# Mutating a minibinder against a NUDIX hydrolase

The target is a NUDIX hydrolase from Thermomonosporaceae, possibly a single domain of the protein. The site consists mostly of loops, with a few strand and helix residues, and mixes aromatic and charged side chains. The binder is a helical protein of 86 residues.

Target sequence: MATSIAAPQTAAHAVLTDPRGLVLLVNPAYKKRWHLPGGYVHEGELPSAGVAREVREELAITPRLPSTPSVIAWAPHAGDRLLMYYAAKLTSHQARDVRISGNEIIGFRWCDQHALDQWLHPTVGERVRLTLQASRRGQTLYTEPGRTLEI

Starting binder: SENEKLFEEVLDLFLEKLEKKLKKKGIKVKNRDDAIRATIDYLKDDDKLFEAFEYVILEAKEKNPGIDKLALLLMFRELVKKVKAQ

Co-folded model of the target and the binder:
Amino acid sequence: MATSIAAPQTAAHAVLTDPRGLVLLVNPAYKKRWHLPGGYVHEGELPSAGVAREVREELAITPRLPSTPSVIAWAPHAGDRLLMYYAAKLTSHQARDVRISGNEIIGFRWCDQHALDQWLHPTVGERVRLTLQASRRGQTLYTEPGRTLEI
Amino acid sequence: SENEKLFEEVLDLFLEKLEKKLKKKGIKVKNRDDAIRATIDYLKDDDKLFEAFEYVILEAKEKNPGIDKLALLLMFRELVKKVKAQ
């Protein structure tokens, strides 16, 4: 039986913290559950450019984001997905300037790192914690169901 | 309306992809609502369903930039509500 070649959907998300270490979460208009800023990477777009674009479009800020992700996740579900998580610390000025831009996001909140599971899907919360850990250590971690590896 | 026409076109593309995946899993579907219901049951997560539909919208927008992604997502939300109420 012929096996088709995988063509995973690529998405890039930002784990943004303020000077207090609180994590920025957003609430999409069409879902009840909260998420990280971010979205799908467009054709011909680098993932780092995609996450920067989404942060600008959703939150009206342009923080300096790293060129490399802290966590890369393979997430099999409705379609195979390759998810990339970028960590950045916002200055006090940038954190104060966050505002909802456009109409896809209806709210944002600063969330204590120990309260993430109250707002996020547990898997996303786990990836946020890994992203912050990897960022502090200057690492990139790869994760898939059942394992996490340093790369 | 134009958004309704575009929604039906994008939905058809989305359901075509879903039916292929459901068939690979041995799940048989009879119609559009059945395909949506089976996918909700299989995924166990509405957010994943919306993420999959969003991807198809984005693919369609590459060929038709006039597509209003949020409008189509909100129309899909209403369809999902109707299917779940059945």

Every structure and outcome here is a computed view of the interface, and none is an experimental measurement. Each mutant is made from the best design so far and compared with it, and its mutations carry forward only if it ranks higher.

## E51K

Binder Glu51, in helix 3, forms salt bridges with target Lys31 and Arg81 and a backbone hydrogen bond to Tyr40. With lysine here, the design ranks lower. No reliable pose emerges, plausibly because the new positive charge repels both former salt-bridge partners.

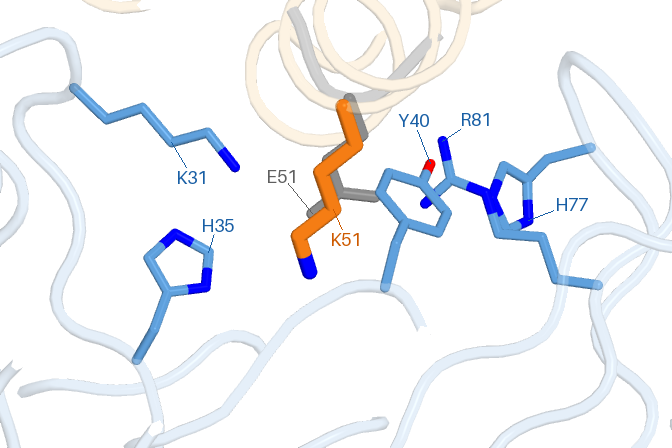
E51K is overlaid on the earlier pose, with the old side chain gray, the new one orange, and target residues including Lys31, Tyr40 and Arg81 blue. In every panel, a dashed line is a polar contact in that particular model; a bond that most other predictions lack is treated as absent in the text.

## D47G/E62R

In binder helix 3, Asp47 touches target Lys31 and pairs with Arg33, while Glu62 lies near the like charge of target Glu43. The double mutation is predicted to weaken binding. The binder's placement becomes uncertain. Glycine may cost both contacts and helix stability, but the two mutations cannot be judged separately.

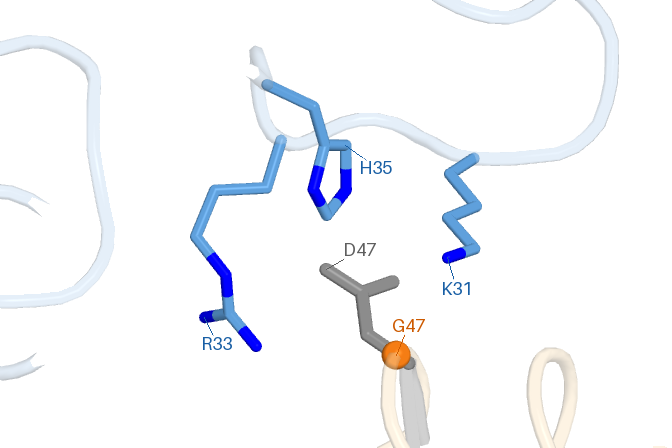
D47G is overlaid on the earlier pose beside target Lys31, Arg33 and His35.

## Y55R

Binder Tyr55, in helix 3, rests against target Gln9 and Tyr40. With arginine, the modelled interaction gets weaker. The pose is unresolved, and a flexible, charged chain probably substitutes poorly for a ring against these strand residues.

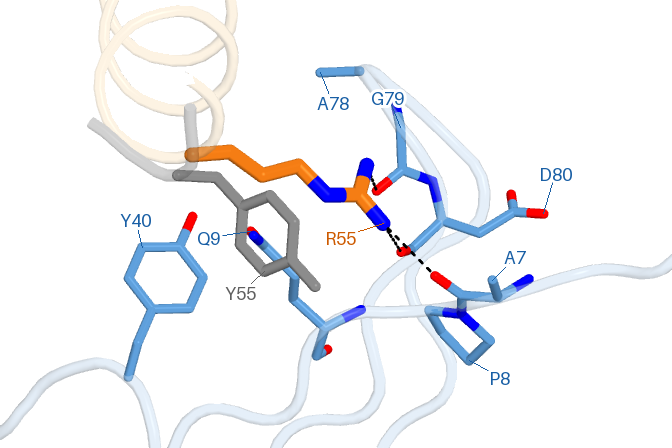
Y55R is shown with target Gln9, Tyr40 and Asp80.

## Y55K

Lysine now replaces the same binder tyrosine facing target Gln9 and Tyr40. This mutant ranks lower. It too lacks a dependable pose, consistent with a need for aromatic packing.

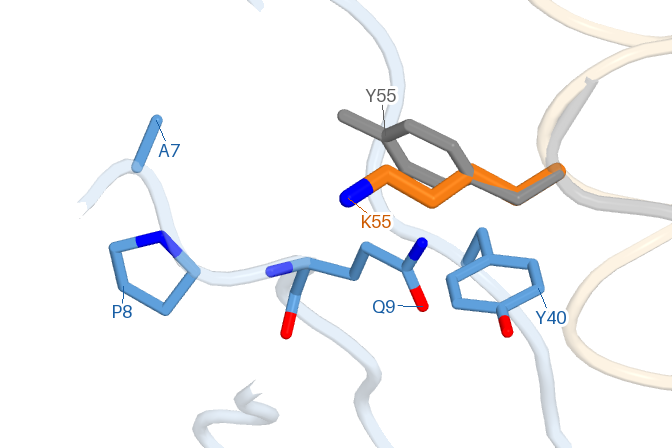
Y55K is overlaid on the earlier pose near target Gln9 and Tyr40.

## L73Y

Binder Leu73, in helix 4, lies against target Tyr30. Mutation to tyrosine is predicted to destabilize the complex. No contacts can be assigned with confidence, although the larger, rigid ring may not fit where leucine does.

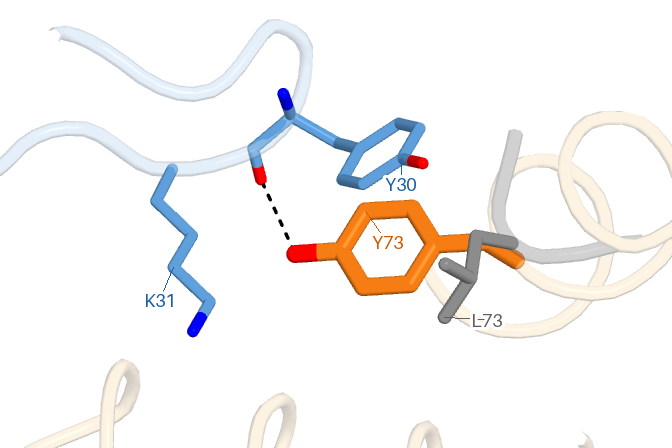
L73Y appears beside target Tyr30 and Lys31.

## L70T

Binder Leu70, also in helix 4, touches target Asn103 and Glu104. Threonine leaves the ranking essentially unchanged. It contacts Asn103 and hydrogen-bonds to it, perhaps offsetting the lost packing against Glu104. The starting binder remains the best design so far.

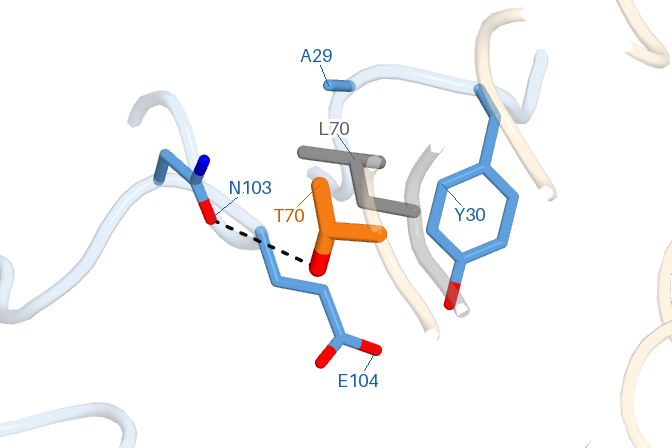
L70T is shown with target Asn103 and Glu104.

## K48P

Binder Lys48, near the start of helix 3, contacts target His77. With proline, the design ranks far higher, and K48P carries forward. Pro48 touches target His77 and Ala78. Binder Phe50 gains contact with target Lys31, which loses its salt bridge to binder Glu51. Proline is often well suited to a helix's first turn, and its restricted backbone may hold this segment against the target loop.

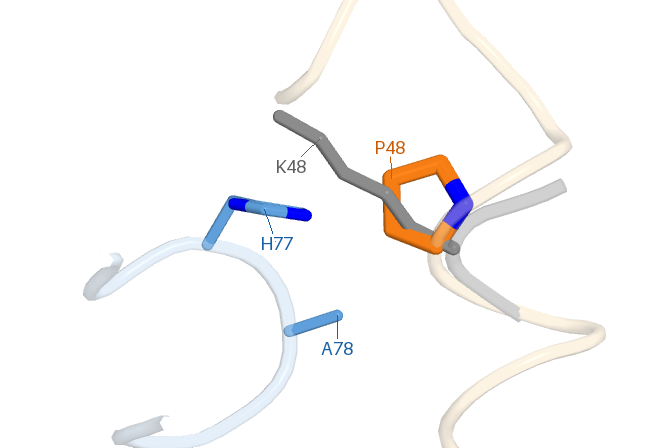
K48P appears next to target His77 and Ala78.

## Y55R/R77K

Binder Tyr55 meets target Gln9 and Tyr40, while binder Arg77, in helix 4, touches target Tyr30 and hydrogen-bonds to the Ala29 backbone. Mutating both is predicted to weaken binding greatly. Lys77 keeps the arginine's contacts, but Arg55 shifts to target Gly79, and binder Glu51 loses its hydrogen bond to target Tyr40. Since Y55R was unfavorable alone, it is the likelier cause.

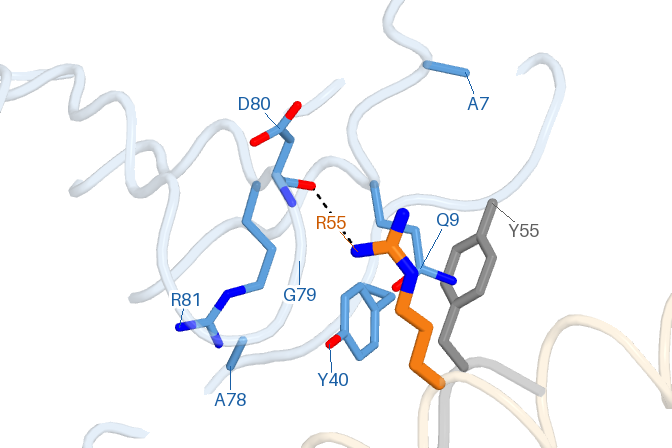
Y55R is shown among target Gln9, Tyr40 and Gly79.

## Y55E

Glutamate replaces binder Tyr55 opposite target Gln9 and Tyr40. The modelled interaction gets much weaker, and no trustworthy pose remains. Both signs of charge fare poorly here, which points to loss of the ring as the shared problem.

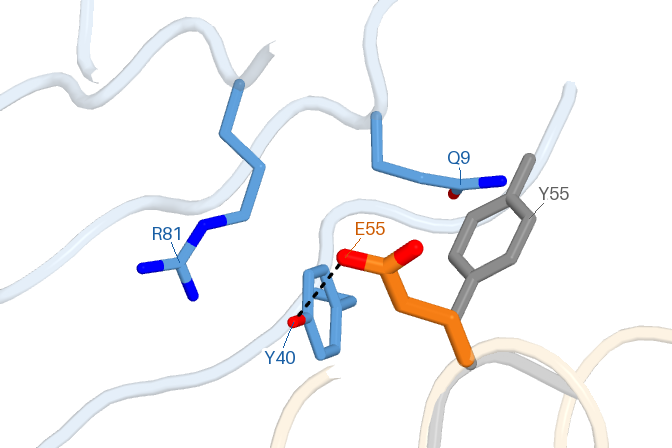
Y55E appears with target Gln9, Tyr40 and Arg81.

## E51W

Binder Glu51 now pairs with target Arg81 and hydrogen-bonds to His77 and, through the backbone, Tyr40. The tryptophan mutant ranks about the same and is not kept. Trp51 retains the backbone bond and lies against target Arg81, His121 and Val124, so added packing may compensate for lost charge pairing.

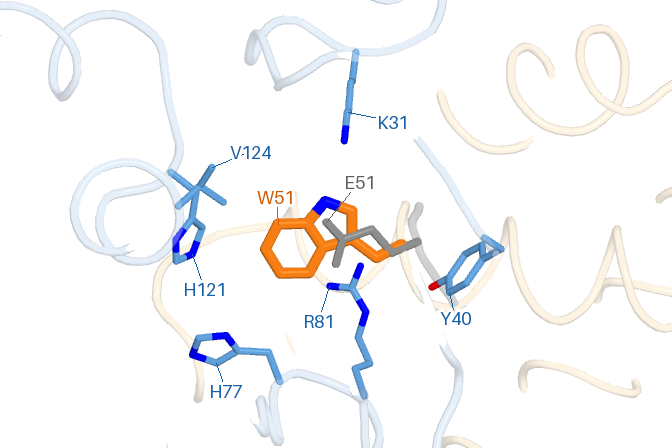
E51W is shown with target Tyr40, Arg81, His121 and Val124.

## D45E/L58M

Binder Asp45, in the loop before helix 3, forms a salt bridge with target Arg33, and Leu58, within that helix, touches target Tyr40. Together the mutations are predicted to destabilize the complex. Met58 preserves its contact, while Glu45 hydrogen-bonds to target His121. Target Arg33 loses its bridges to binder positions 45 and 47, a possible cause, though neither mutation is tested alone.

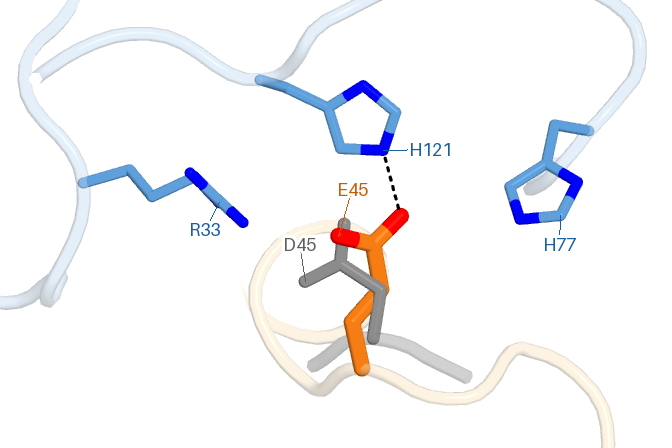
D45E appears among target Arg33, His77 and His121.

## K21R/K81E

Binder Lys21, in helix 1, only grazes target Ala78 and Gly79, and binder Lys81, in helix 4, has no lasting target contact. The pair of mutations is predicted to strengthen binding, and both carry forward. Arg21 packs against target Ala78 and Gly79, hydrogen-bonds to the His77 backbone and forms a salt bridge with Asp80. Binder Glu81 stays out of contact, so arginine's broad, hydrogen-donating guanidinium group is the likelier explanation, although its effect is not isolated.

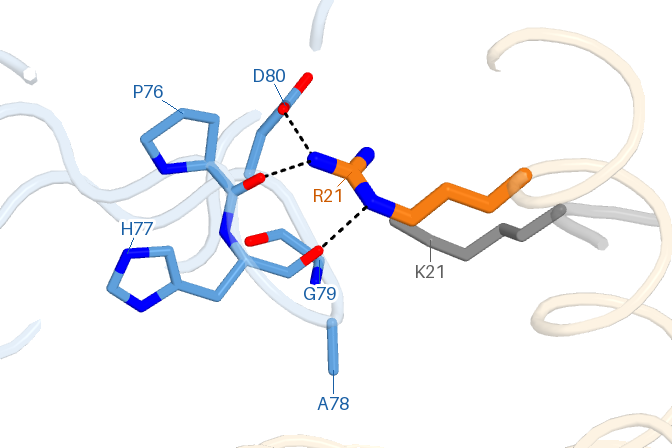
K21R is shown along the target loop from Pro76 to Asp80.

## E51W with Arg21 and Glu81 present

Tryptophan again replaces binder Glu51, the partner of target Arg81 and Tyr40. The ranking hardly moves, and glutamate stays. Trp51 keeps the backbone bond and touches target His13, His35, Gly39, Tyr40 and Arg81. A broader footprint apparently brings no net gain when it costs a salt bridge.

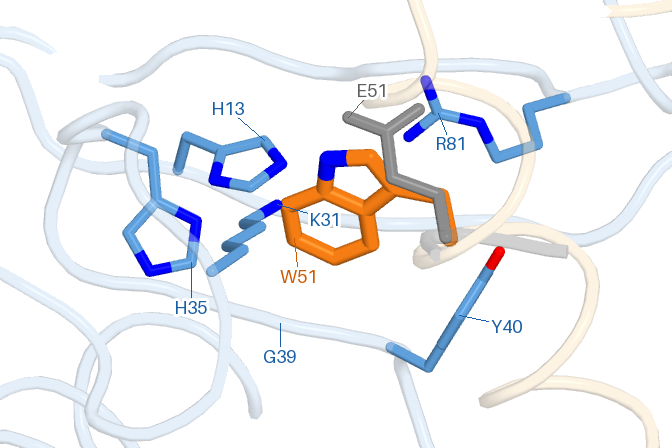
E51W appears with target His13, His35, Tyr40 and Arg81.

## R21T/Y55S

Binder Arg21 engages the target loop from His77 to Asp80, and binder Tyr55 covers target Gln9 and Tyr40. With threonine and serine, the design ranks lower. Thr21 reaches only target Ala78, while Ser55 keeps both of the tyrosine's neighbors and hydrogen-bonds to Gln9. The lost salt bridge and the smaller packing surface could each contribute.

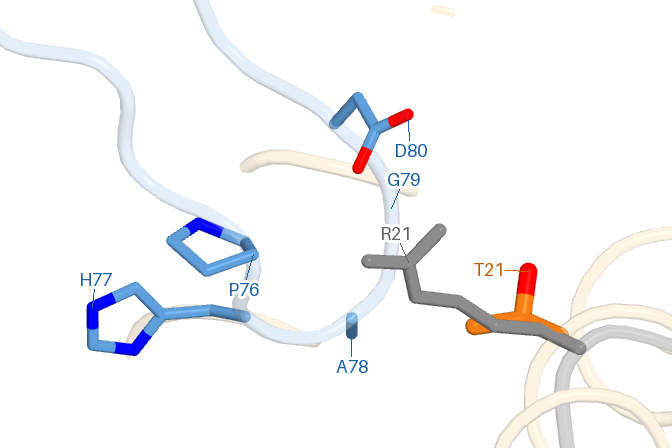
R21T is shown beside target His77, Ala78 and Asp80.

## F50G

Binder Phe50, in helix 3, leans on target Tyr30 and Lys31. Glycine leaves the modelled interaction about as strong and is not adopted. Gly50 makes no persistent contact, and binder Asp47 switches its salt bridge from target Lys31 to Arg33. The contacts do not readily explain why the ring is dispensable.

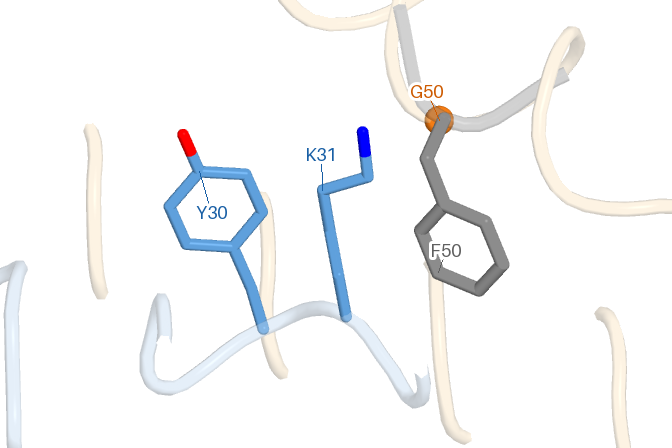
F50G appears opposite target Tyr30 and Lys31.

## Y55E/K61G

Both mutations fall in binder helix 3, where Tyr55 contacts target Gln9 and Tyr40, and Lys61 has no regular target partner. The mutant ranks far lower. It cannot be placed reliably, as with Y55E alone, so losing tyrosine may be sufficient explanation.

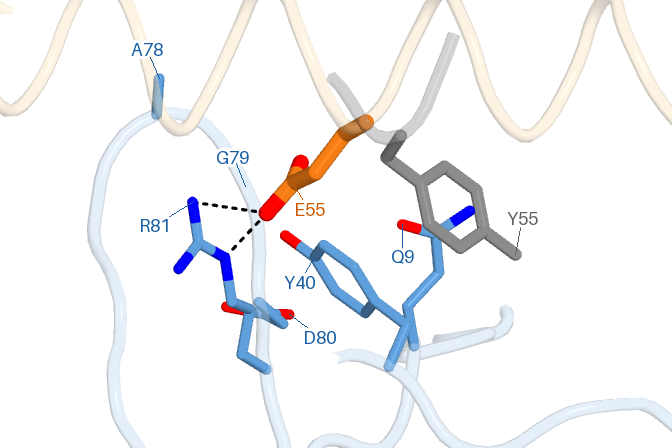
Y55E is shown near target Gln9, Tyr40, Asp80 and Arg81.

## P48K

Binder Pro48, which now touches target His77, reverts to lysine. This is predicted to destabilize the complex severely. Lys48 still reaches His77, but binder Asp47 loses its bridge to target Lys31, and binder Ala52 leaves target Ala78. Proline therefore seems to act mainly by positioning its neighbors.

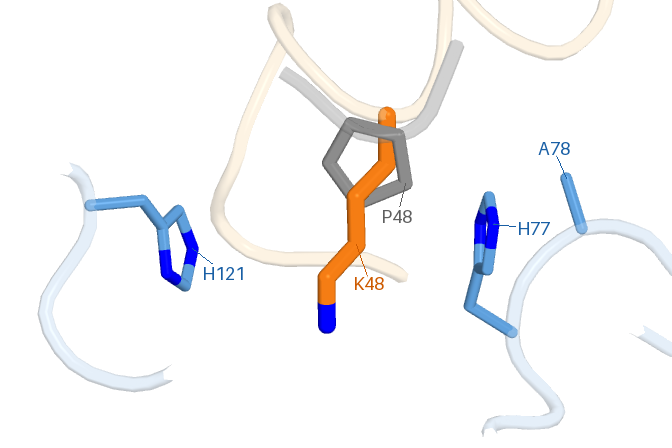
P48K appears with target His77, Ala78 and His121.

## D45W

Binder loop residue Asp45 pairs with target Arg33 and hydrogen-bonds to His121. With tryptophan, the modelled interaction gets stronger, and D45W carries forward. Trp45 nestles against target His77, His121, Thr123 and Val124, while binder Asp47 takes over pairing with target Arg33. The large indole probably buries surface that neither aspartate nor glutamate can cover.

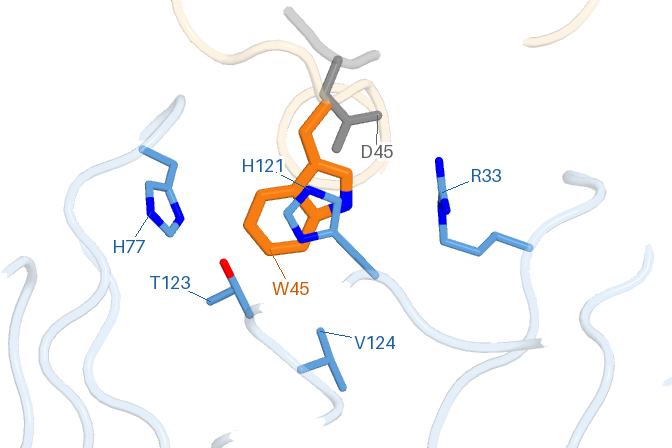
D45W is shown among target His77, His121, Thr123 and Val124.

## L49W

Binder Leu49, in helix 3, makes only glancing contact with target Ala78. Tryptophan here is predicted to weaken binding sharply. Trp49 packs against Ala78, but binder Arg21 loses that contact, and binder Leu43 and Trp45 both lose target His77. The bulky ring may wedge its neighbors away from the loop.

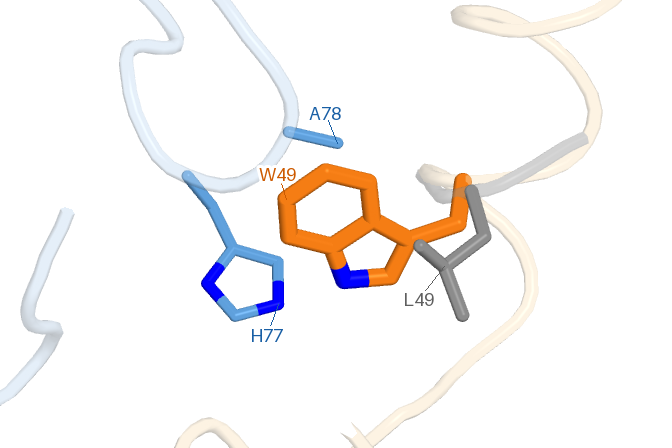
L49W appears beside target His77 and Ala78.

## K21R/D45W/K48P/K81E

The best design overall carries these four mutations. It ranks far higher than the starting binder, and its interface is predicted with confidence.

Final sequence: SENEKLFEEVLDLFLEKLEKRLKKKGIKVKNRDDAIRATIDYLKWDDPLFEAFEYVILEAKEKNPGIDKLALLLMFRELVEKVKAQ

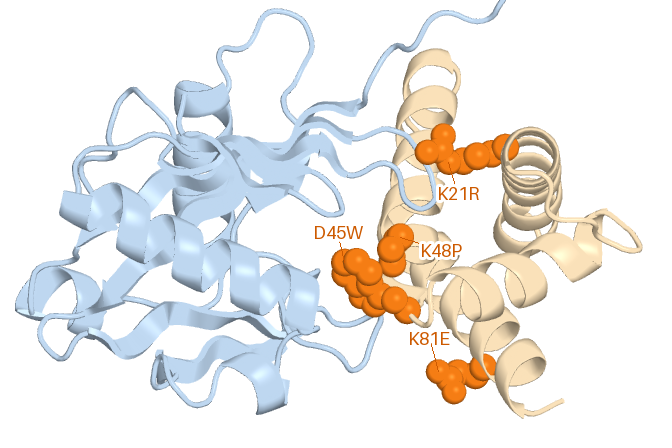
The final complex shows the target in pale blue and the binder in pale orange, with side chains that differ from the start as orange spheres.

## What this target wants from a binder

Around the target's Pro76–Asp80 loop, the predictions favor binder Pro48, probably to shape the start of helix 3, and Arg21, to reach the loop's backbone and acidic side chain. They also favor two aromatic binder residues: Tyr55 against target Gln9 and Tyr40, and Trp45 against target His77, His121, Thr123 and Val124.

Binder Asp47 complements target Lys31 and Arg33, while binder Leu73 and Arg77 meet target Tyr30. Binder position 51 accepts glutamate or tryptophan, position 70 tolerates threonine, and position 50 can do without its ring.

The predictions disfavor lysine at binder positions 48 and 51, charged replacements for Tyr55, and bulky rings in place of Leu49 or Leu73. Added bulk appears useful only where it covers more of the target while leaving neighboring contacts intact.